# Changing a nanobody against a bacterial response regulator receiver domain-containing protein

Target sequence: MVQAPTLLLIDDDADDQEIFSIALQNISTLIRFVISDNCKEALEKLTKDKMFKPDFIFLDLNMPGMSGSQCLAEIKKQKRLKHIPVIIYTTSSGQRDKEETKKLGANYFLTKPTDINKLITILKKILSGEEKFVEAQ

Starting nanobody, numbered sequentially: QVQLVESGGGVVQPGRSLRLSCAASGFTIDNYTLGWYRQAPGKQRELVAYIIVAINIIRYADSVKGRFTISRDNSKNTMYLQMNSLKPEDTAVYYCARIDNDYDDADYWGQGTQVTVSS

Co-folded model of the target and the binder:
């Protein structure tokens, strides 16, 4: 059986979820796209279903409840999950957030683009493995 | 006039290798998902491997993982399947296909190339 590639987005903003969905559909309709509105829900999915192993996790820092940094740390504690690439996907562009999330094991820091075409372009690079931890300007 | 043409099939002994080619015309492969399928006698057609070309995501069926390698050359508009350590159970007609929105139902198919693994 051949598994579909799976992307998990952890982000509570419905507009940002929709924009991400449109960008991903532009790249491929064959990617399984899973959304969690908060980290608690995401961790429950990740730990409860051992067959659920996303190929990529995109994580917003600005969510109510458990912070994005705490979420990242919890994901990286899990032996089964710690090798899944986690991309920070947030409106923040602060150097402190970039440094902190890098220390916690984030694979990339992406400040949310204002243009969907820019999002499509950078997503192609991230998903293809052409971009690992590359600083956005 | 989308067309997919497979080549490279043949008869080989177990443990040997074959390389299949899938030449595409009427579209550029860069923005599509392409797959290799196979159908053994009396069995249903099954997906063996696919590549989402734009983002270079490649997946294999468990039965071929580690033995088969999918690749492509965008400048030749061609996908390949390198089949190593062939087993008699790999005997099948192999098809390349352009996958649209369902891994079980591609929108364009090649005519197929026979691969036979027997002593």
């Amino acid at each position: 059986m051949v598994q579909a590639p799976t992307l998990l987005l952890i982000d509570d903003d419905a507009d940002d979820q929709e924009i991400f969905s449109i960008a991903l559909q532009n790249i491929s309709t064959l990617i399984r796209f899973v959304i969690s509105d908060n980290c608690k829900e995401a961790l429950e999915k990740l730990t409860k279903d051992k067959m659920f192993k996303p190929d990529f996790i995109f994580l917003d820092l600005n969510m109510p409840g458990m912070s994005g940094s705490q979420c990242l740390a919890e994901i990286k504690k899990q032996k089964r999950l710690k090798h899944i690439p986690v991309i920070i996907y947030t409106t923040s562009s602060g150097q402190r957030d970039k440094e902190e999330t890098k220390k916690l094991g984030a694979n990339y820091f992406l400040t949310k683009p204002t243009d969907i075409n820019k999002l499509i372009t950078i997503l192609k690079k991230i998903l293809s493995g052409e971009e690992k931890f590359v600083e956005a300007q | 006039q989308v067309q997919l043409v497979e080549s490279g099939g043949g008869v080989v002994q177990p443990g040997r290798s074959l390389r299949l080619s899938c030449a595409a015309s009427g579209f550029t492969i860069d923005n599509y998902t392409l797959g290799w399928y196979r159908q053994a006698p009396g069995k249903q057609r099954e997906l063996v491997a696919y590549i989402i070309v734009a983002i270079n995501i490649i997946r294999y069926a468990d039965s071929v993982k580690g033995r088969f390698t999918i690749s492509r050359d965008n400048s030749k508009n061609t996908m390949y399947l390198q089949m190593n350590s062939l087993k008699p159970e790999d005997t099948a007609v192999y098809y390349c296909a352009r996958i649209d929105n369902d891994y079980d139902d591609a929108d364009y198919w090649g005519q197929g190339t026979q691969v036979t693994v027997s002593s």

All structures and binding effects here come from computation, not measurement.

## Mutant 1: Met33, Tyr52, Asn55, Trp103

The nanobody gets methionine in place of Thr33, tyrosine in place of Ile52, asparagine in place of Ile55 and tryptophan in place of Tyr103. Thr33 touches target Leu30, Ile52 target Pro5, Ile55 target Ile27, Lys124 and Leu127, and Tyr103 target Ala4 and Leu30.

The thing to know about this set is that it greatly weakens predicted binding. No reliable pose emerges, perhaps because several mostly nonpolar contacts change at once. The starting design remains the parent, meaning the best so far.

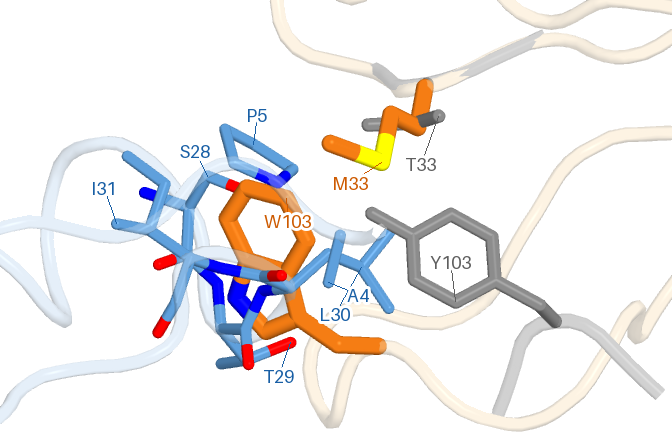
Trp103 and Met33 overlaid on the parent's pose near target Ala4 and Leu30, with old side chains gray, new ones orange and target residues blue. The close-ups each come from a single predicted structure, whose polar contacts are dashed; the text counts only contacts that most of the models share.

## Mutant 2: Leu29, Asn30, Tyr101, Thr105

Leucine goes in place of Ile29, asparagine of Asp30, tyrosine of Asn101 and threonine of Asp105. Asn101 grazes target Thr29 and Leu30; the others make no lasting contact.

This variant is predicted to bind much less strongly, so the parent stays. It cannot be placed confidently, which those sparse contacts don't explain.

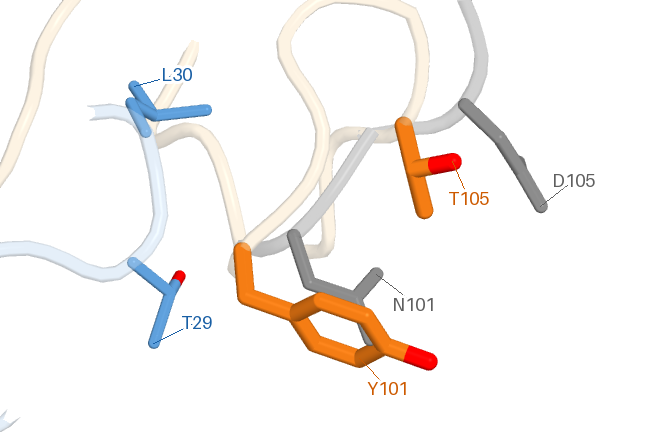
Tyr101 and Thr105 with target Thr29 and Leu30.

## Mutant 3: Thr58, Phe103, Asn105

Here threonine stands in place of Ile58, phenylalanine of Tyr103 and asparagine of Asp105. Only Tyr103, in CDR3, steadily engages the target, touching Ala4 and Leu30 and hydrogen-bonding to the latter's backbone.

Model output: improved binding, making this the parent. Phe103 keeps both packing contacts without the hydrogen bond, suggesting the ring matters more than the hydroxyl. Thr58 and Asn105 make no steady contact but may share the credit.

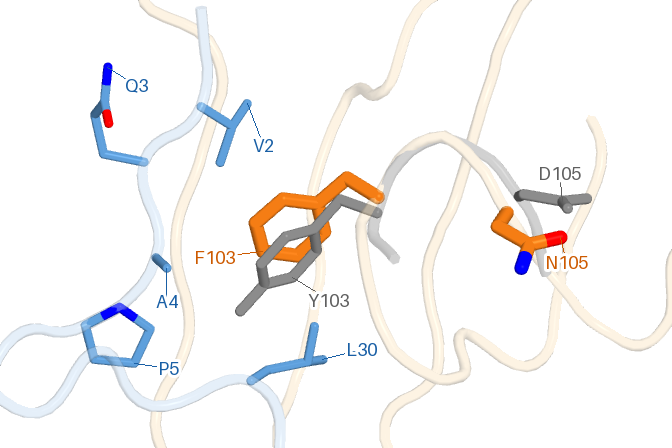
Phe103 and Asn105 with target Ala4, Pro5 and Leu30.

## Mutant 4: His99, Glu102

CDR3 takes histidine in place of Ile99, which rests against target Leu30, and glutamate in place of Asp102, which skims it.

What to know about this pair is that it sharply weakens the modelled interaction, and it is dropped. There is no dependable pose; polar histidine may suit the leucine poorly.

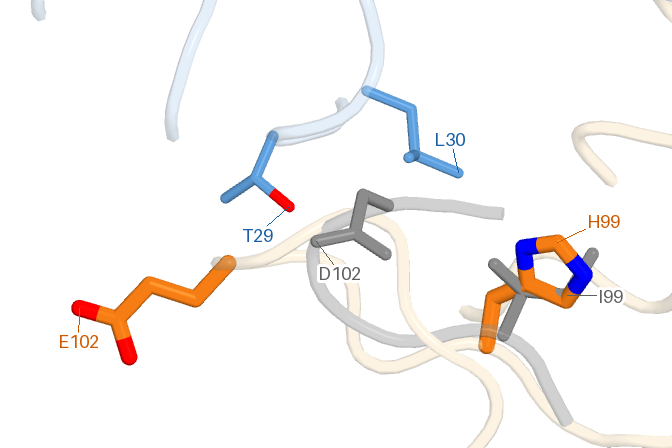
Glu102 and His99 overlaid on the parent's pose, with target Thr29 and Leu30.

## Mutant 5: Tyr100, Asn104

Tyrosine goes in place of Asp100, which brushes target Thr29 and Leu30, and asparagine in place of Asp104, which has no steady partner.

This variant is predicted to bind more strongly and becomes the parent. Tyr100 lies against target Thr29 and hydrogen-bonds to it through its own backbone. That plausibly helps, though removing negative charge from CDR3 could also contribute.

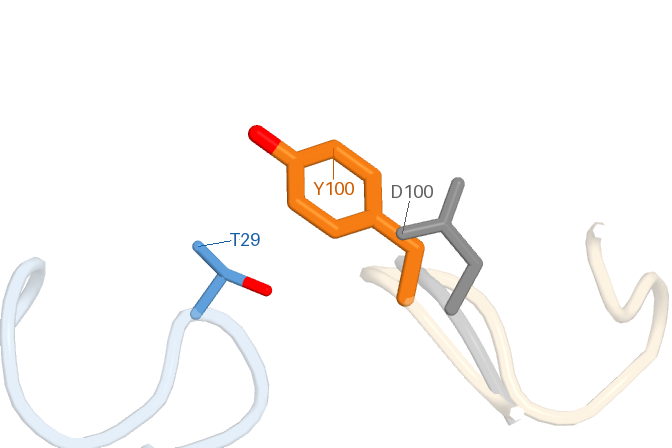
Tyrosine in place of Asp100, with target Thr29.

## Mutant 6: Arg99, Asn103

Next come arginine in place of Ile99 and asparagine in place of Phe103. Both old residues contact target Leu30, and Phe103 also reaches target Ala4.

The model reports severely impaired binding, so neither is kept. No convincing complex forms, likely because charged and polar groups cover a hydrophobic patch badly.

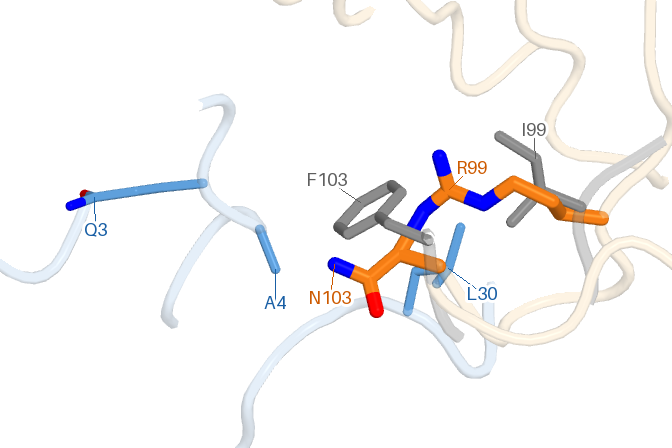
Asn103 and Arg99 overlaid on the parent's pose, with target Ala4 and Leu30.

## Mutant 7: Leu52, Tyr54, Thr103

This has leucine in place of Ile52, tyrosine of Ala54 and threonine of Phe103. Ile52 meets target Pro5 and Ser28, Ala54 grazes target Ile27 and Lys124, and Phe103 covers target Ala4 and Leu30.

The main point is a far weaker predicted interaction, leaving the parent unchanged. The pose is uncertain, but tyrosine may crowd CDR2 while threonine offers less surface than a ring.

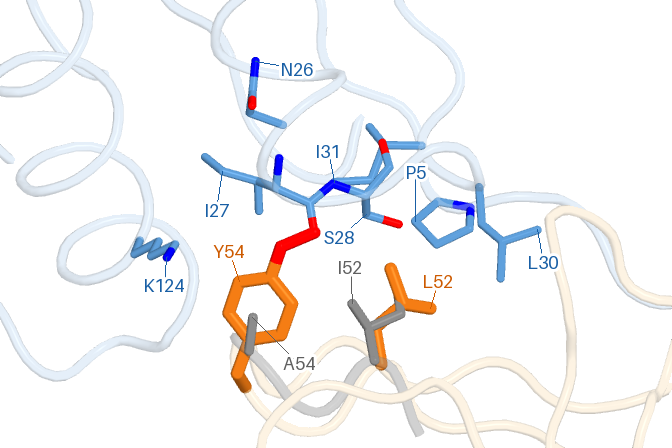
Leu52 and Tyr54 with target Pro5, Ile27, Ser28 and Lys124.

## Mutant 8: Ser30, Ile53, Val55, Pro106

Serine goes in place of Asp30, isoleucine of Val53, valine of Ile55 and proline of Ala106. Only Ile55, in CDR2, has steady contacts: target Ile27, Lys124, Leu127 and Ser128.

This variant is expected to bind more strongly and takes over as parent. Val55 keeps just target Lys124 and Leu127, while nanobody Tyr50 regains contact with target Pro5. The smaller valine may let CDR2 settle better, though the other changes could act indirectly.

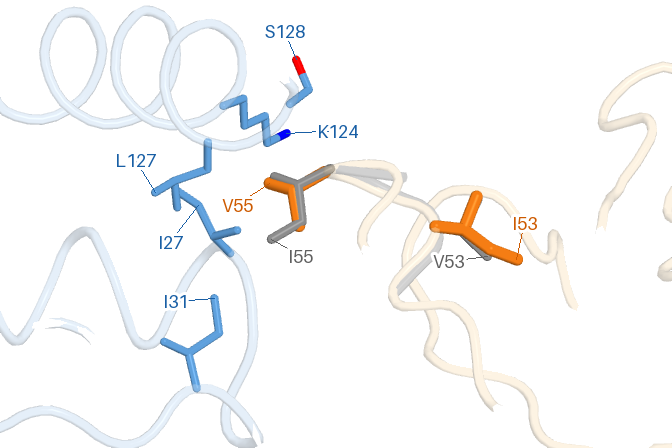
Val55 and Ile53 with target Ile27, Lys124 and Leu127.

## Mutant 9: Phe55, Leu99

Phenylalanine sits in place of Val55, which touches target Lys124 and Leu127, and leucine in place of Ile99, which touches target Leu30.

Model output: heavily impaired binding and no trustworthy pose, so the parent stands. Both replacements are hydrophobic, suggesting that size and branching matter too.

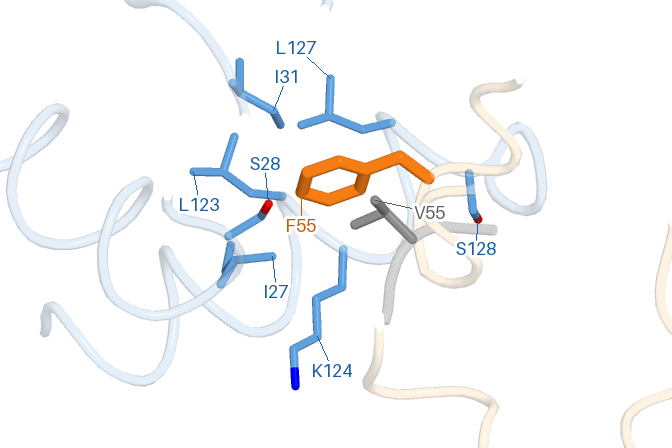
Phe55 with target Ile27, Lys124 and Leu127.

## Mutant 10: Arg50, Asp52, Val54

CDR2 gets arginine in place of Tyr50, aspartate of Ile52 and valine of Ala54. Tyr50 lies against target Val2 and Pro5 and hydrogen-bonds to target Gln3's backbone. Ile52 shares that proline, and Ala54 skims target Ile27 and Lys124.

The thing to know is that predicted binding drops steeply, and the mutant is discarded. It finds no clear pose, possibly because burying charges against proline is costly.

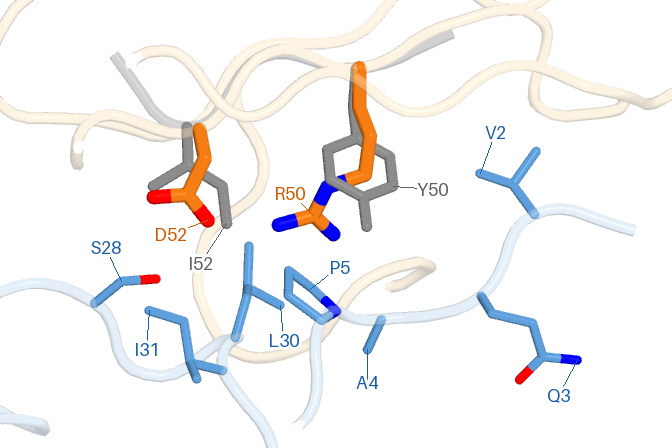
Arg50 and Asp52 overlaid on the parent's pose, with target Val2, Gln3 and Pro5.

## Mutant 11: Leu52, Phe57, Val101

Leucine goes in place of Ile52, phenylalanine of Ile57 and valine of Asn101. Both isoleucines contact target Pro5; Asn101 brushes target Thr29 and Leu30.

This variant is expected to bind far less strongly and is set aside. Its placement is unresolved, but reshaped side chains may fit the proline poorly.

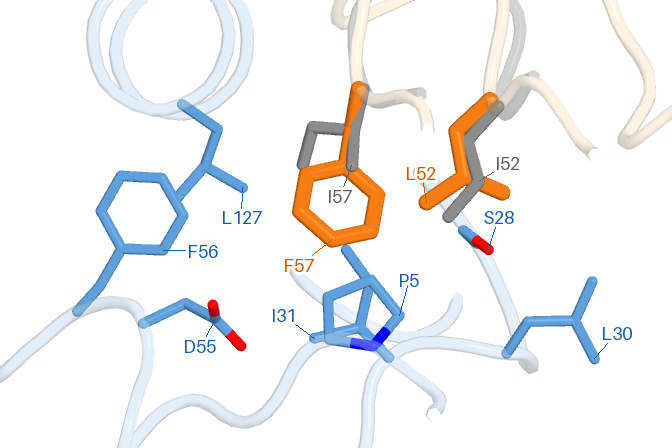
Phe57 and Leu52 overlaid on the parent's pose, with target Pro5 and Phe56.

## Mutant 12: Asn30, Val53, Tyr101

Asparagine stands in place of Ser30, valine of Ile53 and tyrosine of Asn101. The first two lack steady contacts, and Asn101 only just reaches target Thr29 and Leu30.

The model gives much poorer binding, so the parent holds. Tyr101 now leans on target Thr29, while Phe103 loses target Ala4. A bulky residue here may displace CDR3, although no mutant tests it alone.

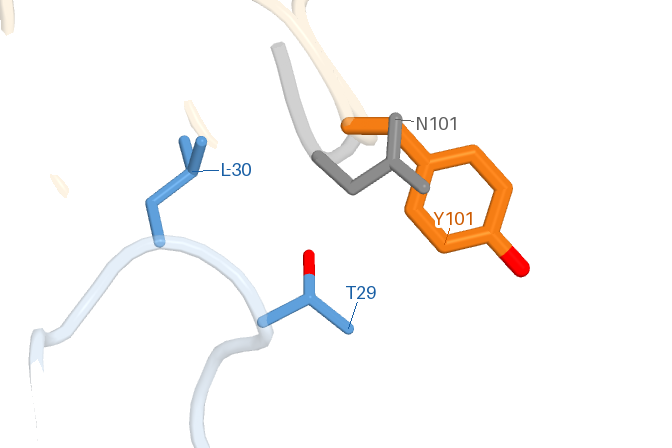
Tyr101 with target Thr29 and Leu30.

## Mutant 13: Lys59, Thr99, Val100, Asp101

This puts lysine in place of Arg59, threonine of Ile99, valine of Tyr100 and aspartate of Asn101. Arg59 forms a salt bridge with target Asp55; the others sit along target Thr29 and Leu30.

The upshot is a much weaker computed interaction, and nothing carries forward. Lys59 keeps the bridge and adds target Pro5, Thr99 still meets target Leu30, and nanobody Val55 and Asn56 pick up target Ser128. However, Val100 retains only the backbone hydrogen bond to target Thr29, and Phe103 loses target Ala4. The lost CDR3 packing may outweigh the gains.

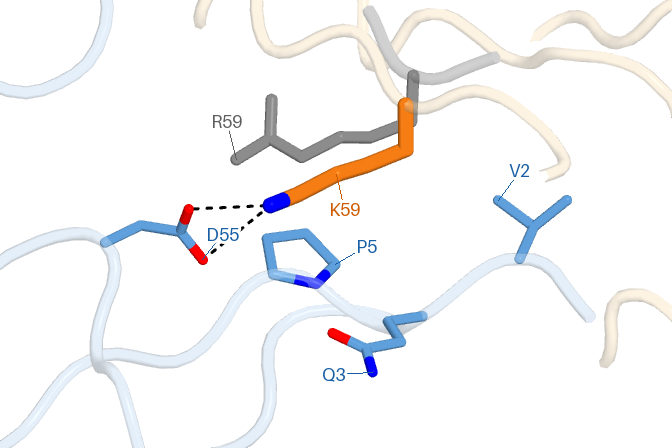
Lys59 with target Pro5 and Asp55.

## Mutant 14: Leu50, Val101

Leucine goes in place of Tyr50, the partner of target Val2, Gln3 and Pro5, and valine in place of Asn101, beside target Thr29 and Leu30.

This variant is predicted to bind much more weakly and isn't kept. No firm pose results; losing tyrosine's ring and hydrogen bond is one plausible cause.

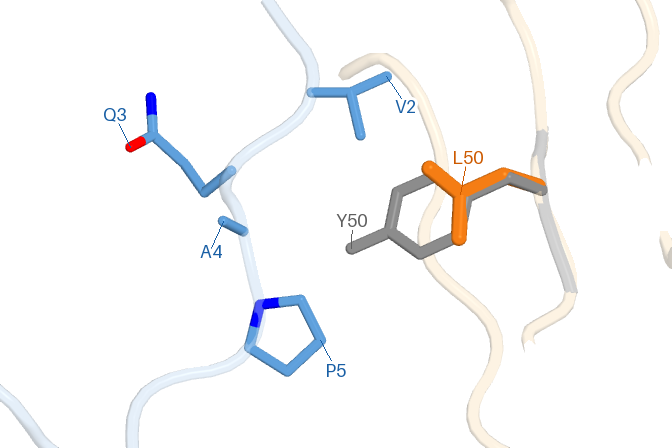
Leu50 with target Val2, Gln3 and Pro5.

## Mutant 15: Trp50, Leu57, Asn59

CDR2 takes tryptophan in place of Tyr50, leucine of Ile57 and asparagine of Arg59. Together, the old residues hold target Val2, Gln3, Pro5 and Asp55.

Model output: greatly impaired binding without a settled pose, so the parent remains. Asparagine cannot form a salt bridge, and tryptophan may be too large; either could contribute.

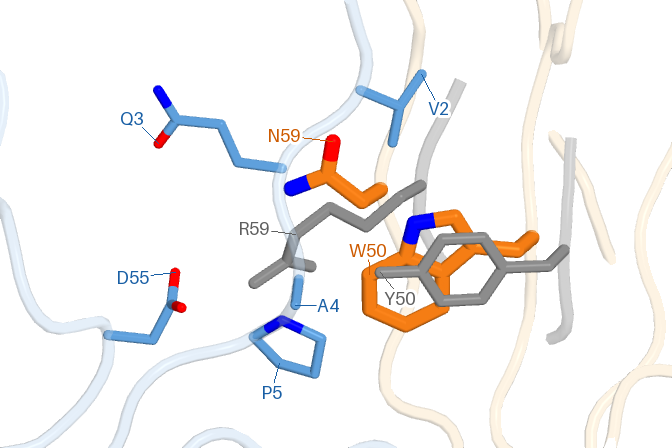
Trp50 and Asn59 with target Val2, Pro5 and Asp55.

## Mutant 16: Arg50, Ala55, Met100

Arginine goes in place of Tyr50, alanine of Val55 and methionine of Tyr100. These residues contact, respectively, the target's N-terminal loop, its helical Lys124 and Leu127, and its Thr29.

The thing to know here is that predicted binding is far weaker, and the changes are dropped. No reliable pose appears, perhaps because separate patches lose their fit together.

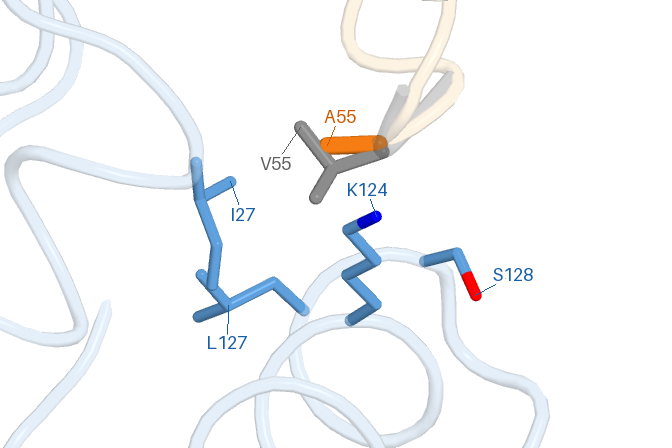
Ala55 overlaid on the parent's pose, with target Lys124 and Leu127.

## The resulting design and what the target wants

Mutant 8, which also carries the changes from mutants 3 and 5, is the best design: QVQLVESGGGVVQPGRSLRLSCAASGFTISNYTLGWYRQAPGKQRELVAYIIIAVNITRYADSVKGRFTISRDNSKNTMYLQMNSLKPEDTAVYYCARIYNDFNNPDYWGQGTQVTVSS

It is predicted to bind far better than the start, with moderate confidence in the interface.

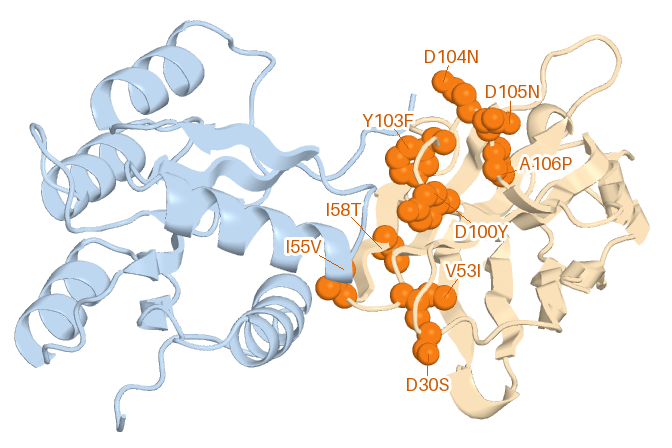
The final complex, with the target pale blue, the nanobody pale orange and changed side chains as orange spheres.

The predictions favor closely fitted, mostly nonpolar side chains on two target loops. Around target Val2 and Pro5, that means framework Leu47, a hydrogen-bonding tyrosine at 50 and isoleucines at 52 and 57. Around target Thr29 and Leu30, it means Thr33, Ile99 and aromatic rings at 100 and 103. A compact valine at 55 meets the target's helix, and positively charged Arg59 pairs with target Asp55.

They disfavor new charges on the nonpolar patches, extra bulk at 50, 52, 54, 55 or 57, and replacing Asn101. Even leucine in place of an interface isoleucine appears only in much poorer mutants. Since every mutant combines changes, these preferences for individual positions remain inferences.